# Minibinder design against a lytic transglycosylase

The target is a lytic transglycosylase from Alphaproteobacteria.

Target sequence: MKATVLAFGLSALALGACVPQTAQKPKQMPGPVLTIAEAKAQASEQRKDEMLRELATCESGGHGEADRPIYGFRGMFVGRFQFMPRTVMAYVQQRDGRSLSFQEAKELAHDYDQAKELAKYMIFEQGRINDWPACSRKLGLVQQVAEIKSTQ

Starting minibinder (92 residues): DEEELEEIEELLKAIKELVEALKEAKKRRKRGGKENSKLRRWFERIERYYDFLMKSGDKDDPKVKKYIKKLRSAYSDLKDVYEEFEEEEEEE

Predicted structure:
């Protein structure tokens, strides 16, 4: 009787079927349903992020380690995007209304995610492709930006 | 302020070094295109930094004004040397 209850419990729990089916069905929340517009915006952002990763790779001569500062040109250019700190200060002020110190601007430039979002703003909203003249020519960024904008 | 003066000093050093590198490259004509691309990228970085400092520098500080005058003169000399370098490269 106890062994039968355990056997029925295991079979009723459907240990084989329970592991794959019950864990997946009752506990899985449906993800958000994207509208067509939301799906297009997400795809567009992915393409921008891929382009910006290529730009950072070109500017940093590879992608150095994530937890190390990257400097170029006598330390005057900072991070994977090789920002001038004063450029960061100017565009963060324009984008967000925040006045960064020079040191805070250097710290932003070293943070890949923050630097990427600033470069995205500069390129796609402010047309500043020419802030990276060598890598933008090498990567064909003018054409890539035009293609990304045409799918929006 | 002190950060701006340090930036100007570093840019002056960078200008001097690029002028010397361009003169050396001219003497050695037909060095590899990779070295010439590095010199061009170097000039473009100096140009961007110079343009930004000229637009945004604190022109009321007497020390800054003196350094800005030095910087403008040094950049003019660099630009002359760089333009000769570019013209010769186009002929090649």
């Amino acid at each position: 009787m106890k062994a039968t209850v355990l056997a029925f419990g295991l079979s009723a729990l459907a240990l084989g079927a329970c592991v794959p089916q019950t864990a997946q069905k009752p506990k899985q929340m449906p993800g958000p349903v994207l509208t067509i517009a939301e799906a297009k915006a997400q795809a567009s952002e992915q393409r921008k992020d891929e382009m910006l990763r290529e730009l950072a790779t070109c500017e940093s001569g590879g992608h150095g380690e994530a937890d190390r500062p990257i400097y170029g040109f006598r330390g005057m250019f900072v991070g994977r995007f090789q920002f001038m700190p004063r450029t960061v200060m100017a565009y963060v002020q324009q984008r967000d209304g925040r006045s960064l110190s020079f040191q805070e601007a250097k710290e932003l430039a070293h943070d890949y995610d923050q630097a990427k979002e600033l470069a995205k703003y500069m390129i796609f909203e402010q047309g500043r492709i020419n802030d990276w003249p060598a890598c933008s020519r090498k990567l064909g960024l003018v054409q890539q930006v035009a293609e990304i904008k045409s799918t929006q | 302020d002190e950060e701006e003066l340090e930036e100007i000093e570093e840019l002056l050093k960078a200008i001097k070094e690029l002028v010397e590198a361009l003169k050396e490259a001219k003497k050695r004509r037909k060095r590899g295109g990779k070295e010439n691309s590095k010199l061009r990228r170097w000039f473009e970085r100096i140009e961007r930094y110079y343009d930004f400092l000229m637009k945004s520098g604190d022109k009321d500080d007497p020390k800054v004004k003196k350094y800005i005058k030095k910087l403008r003169s040094a950049y003019s000399d660099l630009k002359d040397v760089y333009e000769e370098f570019e013209e010769e490269e186009e002929e090649e």

All structures and binding effects described here are computed, and none has been checked by experiment.

## E7R

Glu7, in the binder's first helix, lies against target Arg86 and Phe102 and forms a salt bridge with Arg86. With arginine here, the variant is expected to be a weaker binder than the parent sequence (the best design so far). It has no reliable modeled placement, probably because charge attraction becomes repulsion.

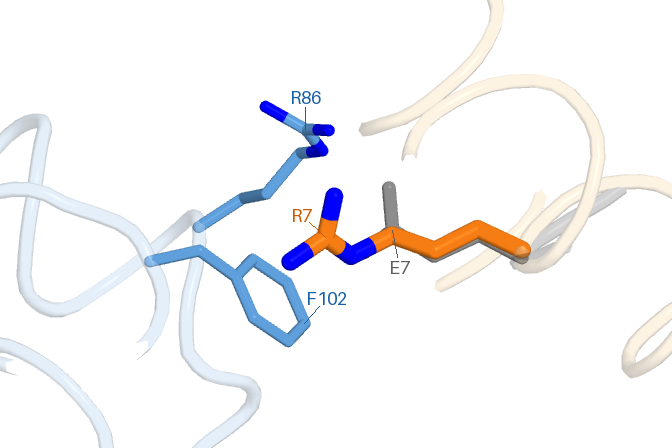
E7R overlaid on the parent's pose near Arg86 and Phe102, with the old side chain gray, the new one orange and target residues blue. Throughout, dashed lines are the polar contacts of just the one model drawn; the text counts only contacts that most of the models share.

## E7M

Methionine replaces the same glutamate, the partner of target Arg86. This is a predicted loss, and the binding mode is uncertain. Since a neutral side chain also falls short, the salt bridge itself likely matters.

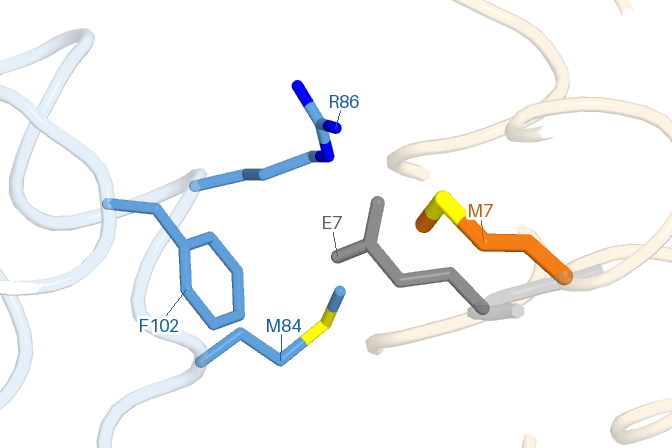
E7M beside target Met84, Arg86 and Phe102.

## Y49K

Tyr49, in the binder's second helix, rests on target Met76, Phe77 and Met84. Lysine is predicted to diminish binding, and the model finds no convincing complex. A flexible, charged chain is probably a poor substitute for a broad ring on this hydrophobic patch.

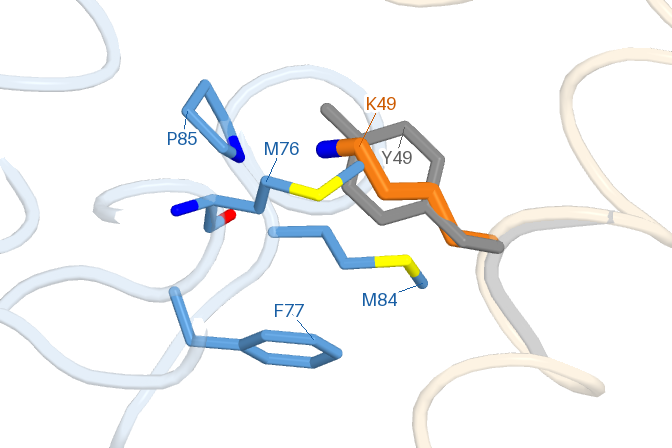
Y49K overlaid on the parent's pose near target Met76, Phe77, Met84 and Pro85.

## E4G

Binder Glu4 only grazes target Arg86. The glycine variant is inferior by the score and cannot be positioned with confidence. So faint a contact hardly explains this, though glycine may destabilize the first helix.

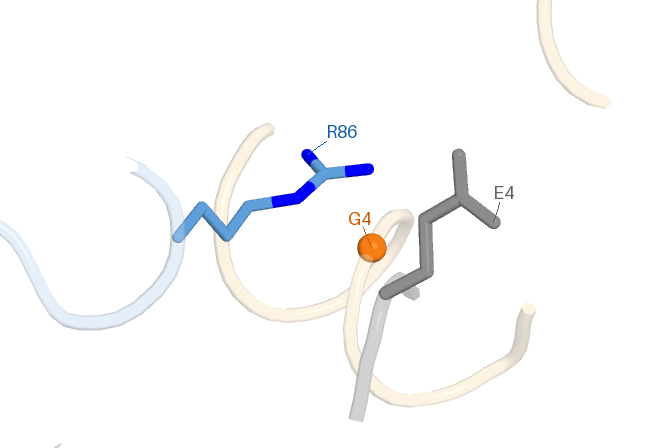
E4G beside target Arg86.

## R41M/E44V/Y49M/F52M

In the binder's second helix, Arg41 pairs with target Glu59 and touches Ala134, while Glu44 pairs with Arg137 and touches Pro133. Tyr49 covers the Met76 patch, and Phe52 meets target Arg86, Thr87 and Ala90.

The variant is expected to be a weaker binder, with no dependable pose. Two salt bridges and two aromatic rings disappear together, so no single mutation can be blamed.

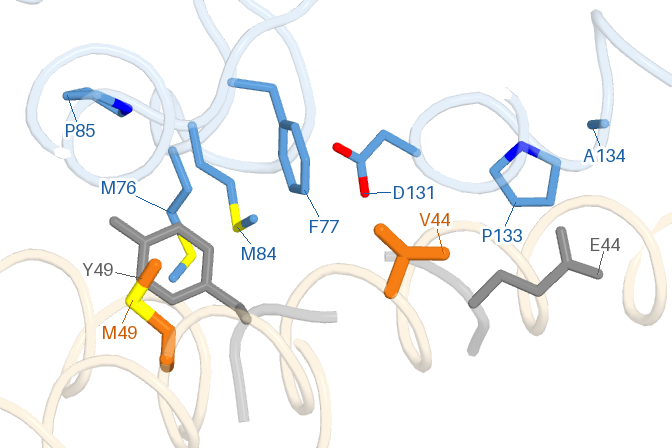
Y49M and E44V overlaid on the parent's pose near target Met76, Phe77, Met84, Asp131, Pro133 and Ala134.

## E3A/L11Q/A14G/Y49M

Binder Glu3, Leu11 and Ala14 contact target Phe102, Met76 and Phe73, respectively, and Tyr49 also meets Met76. Mutating all four gives a predicted loss and leaves the docking unresolved. Reduced hydrophobic contact and a helix loosened by glycine are both plausible causes.

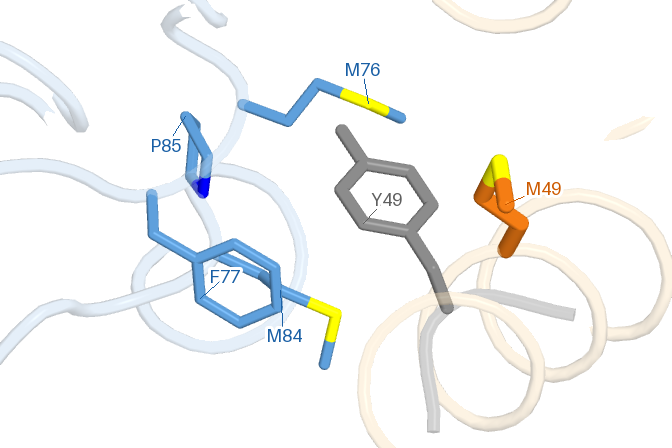
Y49M overlaid on the parent's pose near target Met76, Phe77, Met84 and Pro85.

## R41H

Binder Arg41 forms a salt bridge with target Glu59 and leans on Ala134. Histidine leaves predicted binding about the same, and the parent sequence stays. His41 retains only the Ala134 contact, which suggests that this salt bridge is dispensable.

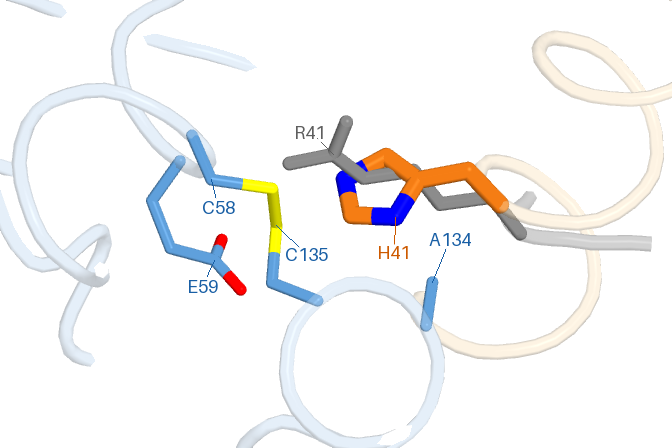
R41H among target Cys58, Glu59, Ala134 and Cys135.

## R41Y

Tyrosine takes the place of the same arginine, next to target Glu59 and Ala134. The mutation is predicted to boost binding, and the variant becomes the parent sequence.

Tyr41 hydrogen-bonds to Glu59 and lies against both Glu59 and Ala134. Its longer reach than histidine may let it combine ring packing with a polar contact. Other contacts shift too: binder Arg45 now hydrogen-bonds to the backbone of target Gln82, and binder Arg40 sits near the like-charged target Arg137.

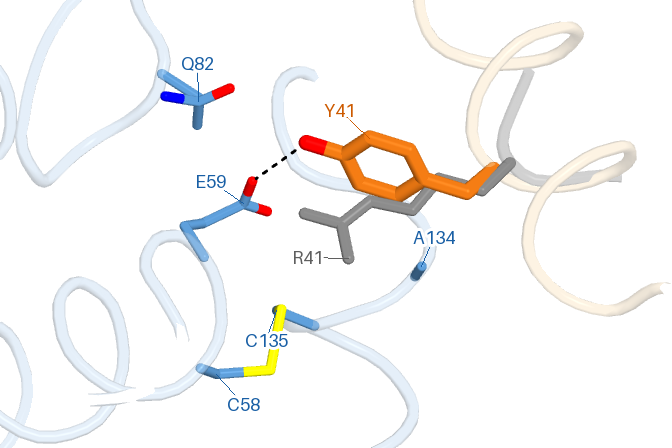
R41Y among target Cys58, Glu59, Gln82, Ala134 and Cys135.

## E4L/L11M/E17L/E44L

Binder Glu4 brushes target Arg86, and Leu11 touches Met76. Glu17 and Glu44 form salt bridges with target Arg74 and Arg137, and Glu44 also meets Pro133. By the score, the variant is inferior to the R41Y parent.

Leu4 contacts Arg86, Met11 stays on Met76, Leu17 touches Arg74, and Leu44 meets Pro133 and Ala134. This packing apparently cannot make up for two lost salt bridges, although the mutations are not separated.

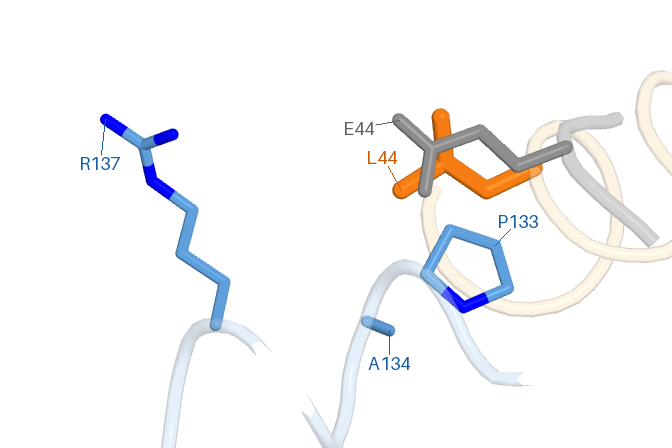
E44L beside target Pro133, Ala134 and Arg137.

## E4L/R40F/W42Y/Y49H

In the parent sequence, Glu4 skims target Arg86 and Arg40 lies near Arg137. Binder Trp42 covers target Gly72, Phe73 and Phe77, while Tyr49 reaches Met76, Met84 and Arg86. Together, the mutations are predicted to diminish binding.

Leu4 and Phe40 make only marginal contact. Tyr42 keeps just Phe73, and His49 loses Arg86. The smaller rings may cost more than relieving the repulsion at position 40 gains.

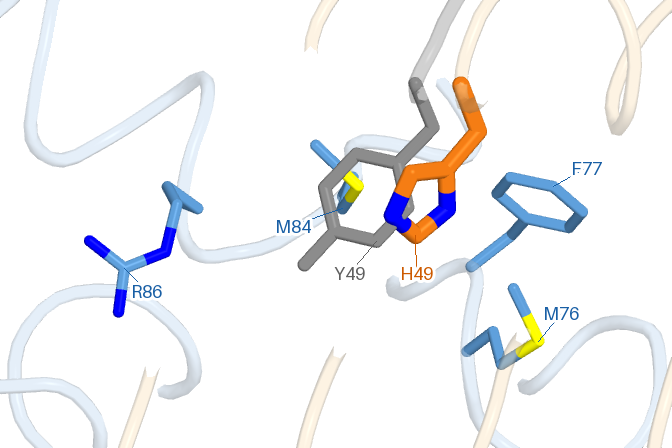
Y49H among target Met76, Phe77, Met84 and Arg86.

## A14W

Binder Ala14 sits against target Phe73. Tryptophan brings a large predicted loss, and no trustworthy pose emerges. The first helix probably approaches this target loop too closely to admit a bulky ring.

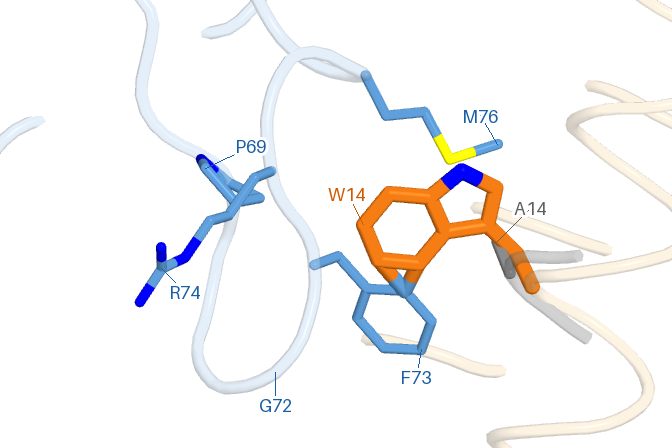
A14W beside target Pro69, Gly72, Phe73, Arg74 and Met76.

## L11F/A21L/I46M/R48V

Binder Leu11 touches target Met76, Ala21 has no consistent partner, Ile46 meets Phe73, and Arg48 hydrogen-bonds to the backbone of Asn130. The variant is expected to be a much stronger binder, and all four mutations are carried forward.

Phe11 and Met46 keep their predecessors' partners, Leu21 reaches Phe73, and Val48 lies on target Asp131 and Pro133. Binder Glu17 also gains contact with Phe73, while Lys13 no longer sits against the like-charged target Arg74. Fuller burial of Phe73 is a plausible reason, but no one mutation can be credited.

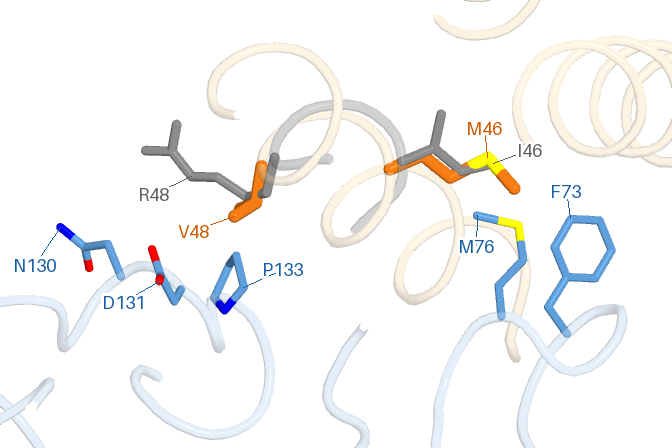
R48V and I46M with target Phe73, Met76, Asn130, Asp131 and Pro133.

## R45K

Binder Arg45 pairs with target Glu59, contacts Phe77 and Gln82, and hydrogen-bonds to the backbones of Gln82 and Asp131. Lysine is level by the score, so arginine stays. Lys45 preserves the salt bridge, the Phe77 contact and the Gln82 hydrogen bond, suggesting that the Asp131 bond adds little.

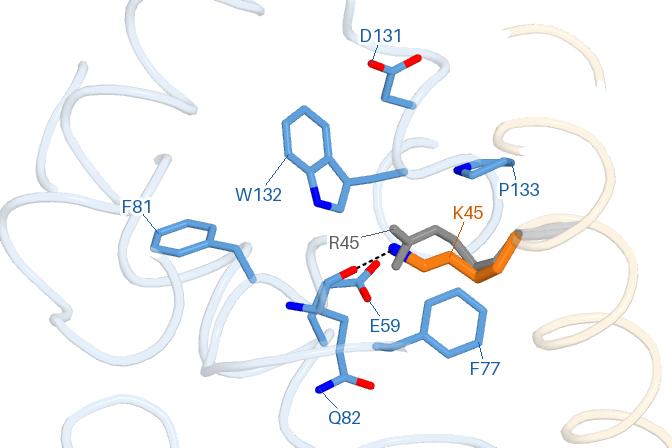
R45K among target Glu59, Phe77, Phe81, Gln82, Asp131, Trp132 and Pro133.

## E3Q

Glu3, near the binder's N-terminus, rests against target Phe102. Glutamine gives a predicted gain and enters the parent sequence. Gln3 touches the same residue, so the contacts do not explain the difference. A neutral amide may be easier to hold against an aromatic ring than a carboxylate.

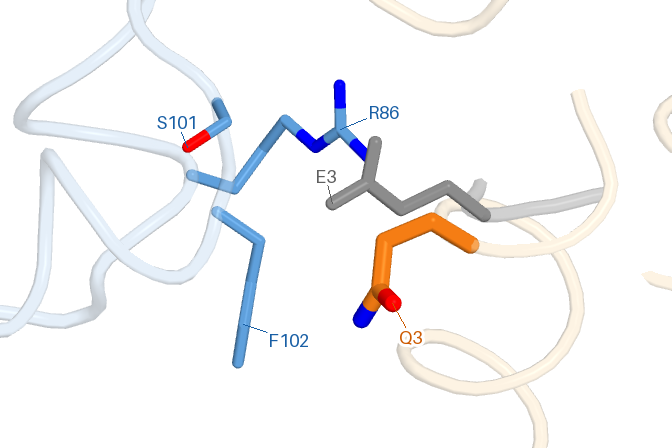
E3Q beside target Arg86, Ser101 and Phe102.

## E17D

Binder Glu17 contacts target Phe73 and Arg74, forming a salt bridge with the latter. Aspartate makes no clear difference to predicted binding, and glutamate is kept. The shorter Asp17 loses Phe73 but still pairs with Arg74, so charge seems to matter more than length.

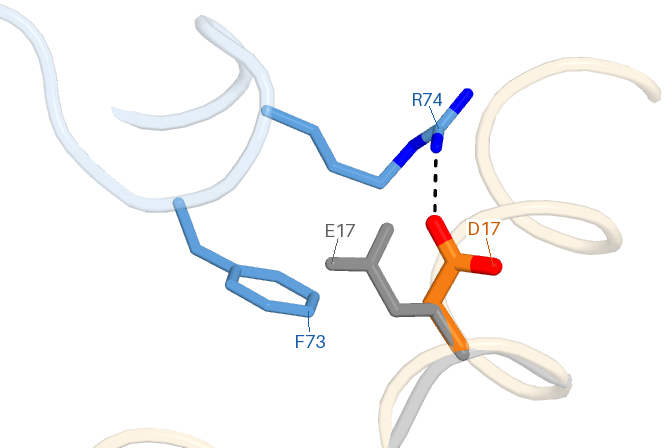
E17D beside target Phe73 and Arg74.

## Final design

The best design carries E3Q/L11F/A21L/R41Y/I46M/R48V. It is expected to be a much stronger binder than the starting sequence, and its interface is modeled with confidence.

Final sequence: DEQELEEIEEFLKAIKELVELLKEAKKRRKRGGKENSKLRYWFERMEVYYDFLMKSGDKDDPKVKKYIKKLRSAYSDLKDVYEEFEEEEEEE

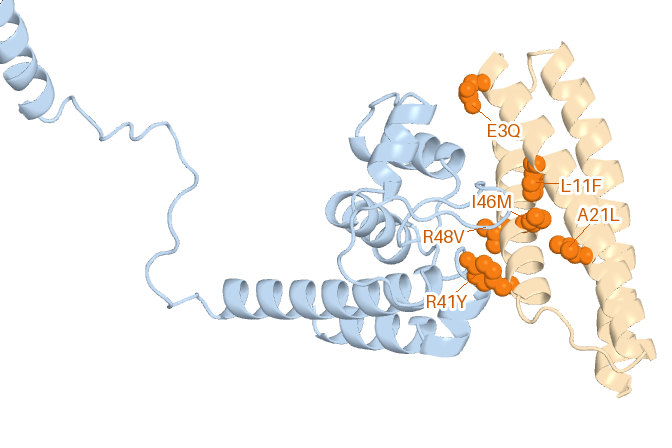
The final complex, with the target pale blue, the binder pale orange and side chains that differ from the start as orange spheres.

## What the target wants

The predictions favor a hydrophobic center built from both binder helices. Ala14, Leu18, Leu21, Trp42 and Met46 surround target Phe73, while Phe11 covers Met76 and Val48 meets Pro133. Tyr49 lies on target Met84 and Arg86, and Phe52 on Arg86, Thr87 and Ala90. Large aromatics appear to suit positions 42, 49 and 52, though the evidence comes mostly from combined mutations. Position 14 seems to need a small side chain.

Around this center, the models favor complementary charges. Binder Glu7 pairs with target Arg86, Glu10 and Glu17 with Arg74, and Glu44 with Arg137. Position 17 accepts either acid, and position 45 takes arginine or lysine opposite target Glu59. Tyrosine is preferred at 41, also facing Glu59, and glutamine at 3, against Phe102.

The predictions argue against removing the acid at 7, placing lysine at 49 or tryptophan at 14, introducing glycine into the first helix, and trading several salt bridges for hydrophobic contacts at once.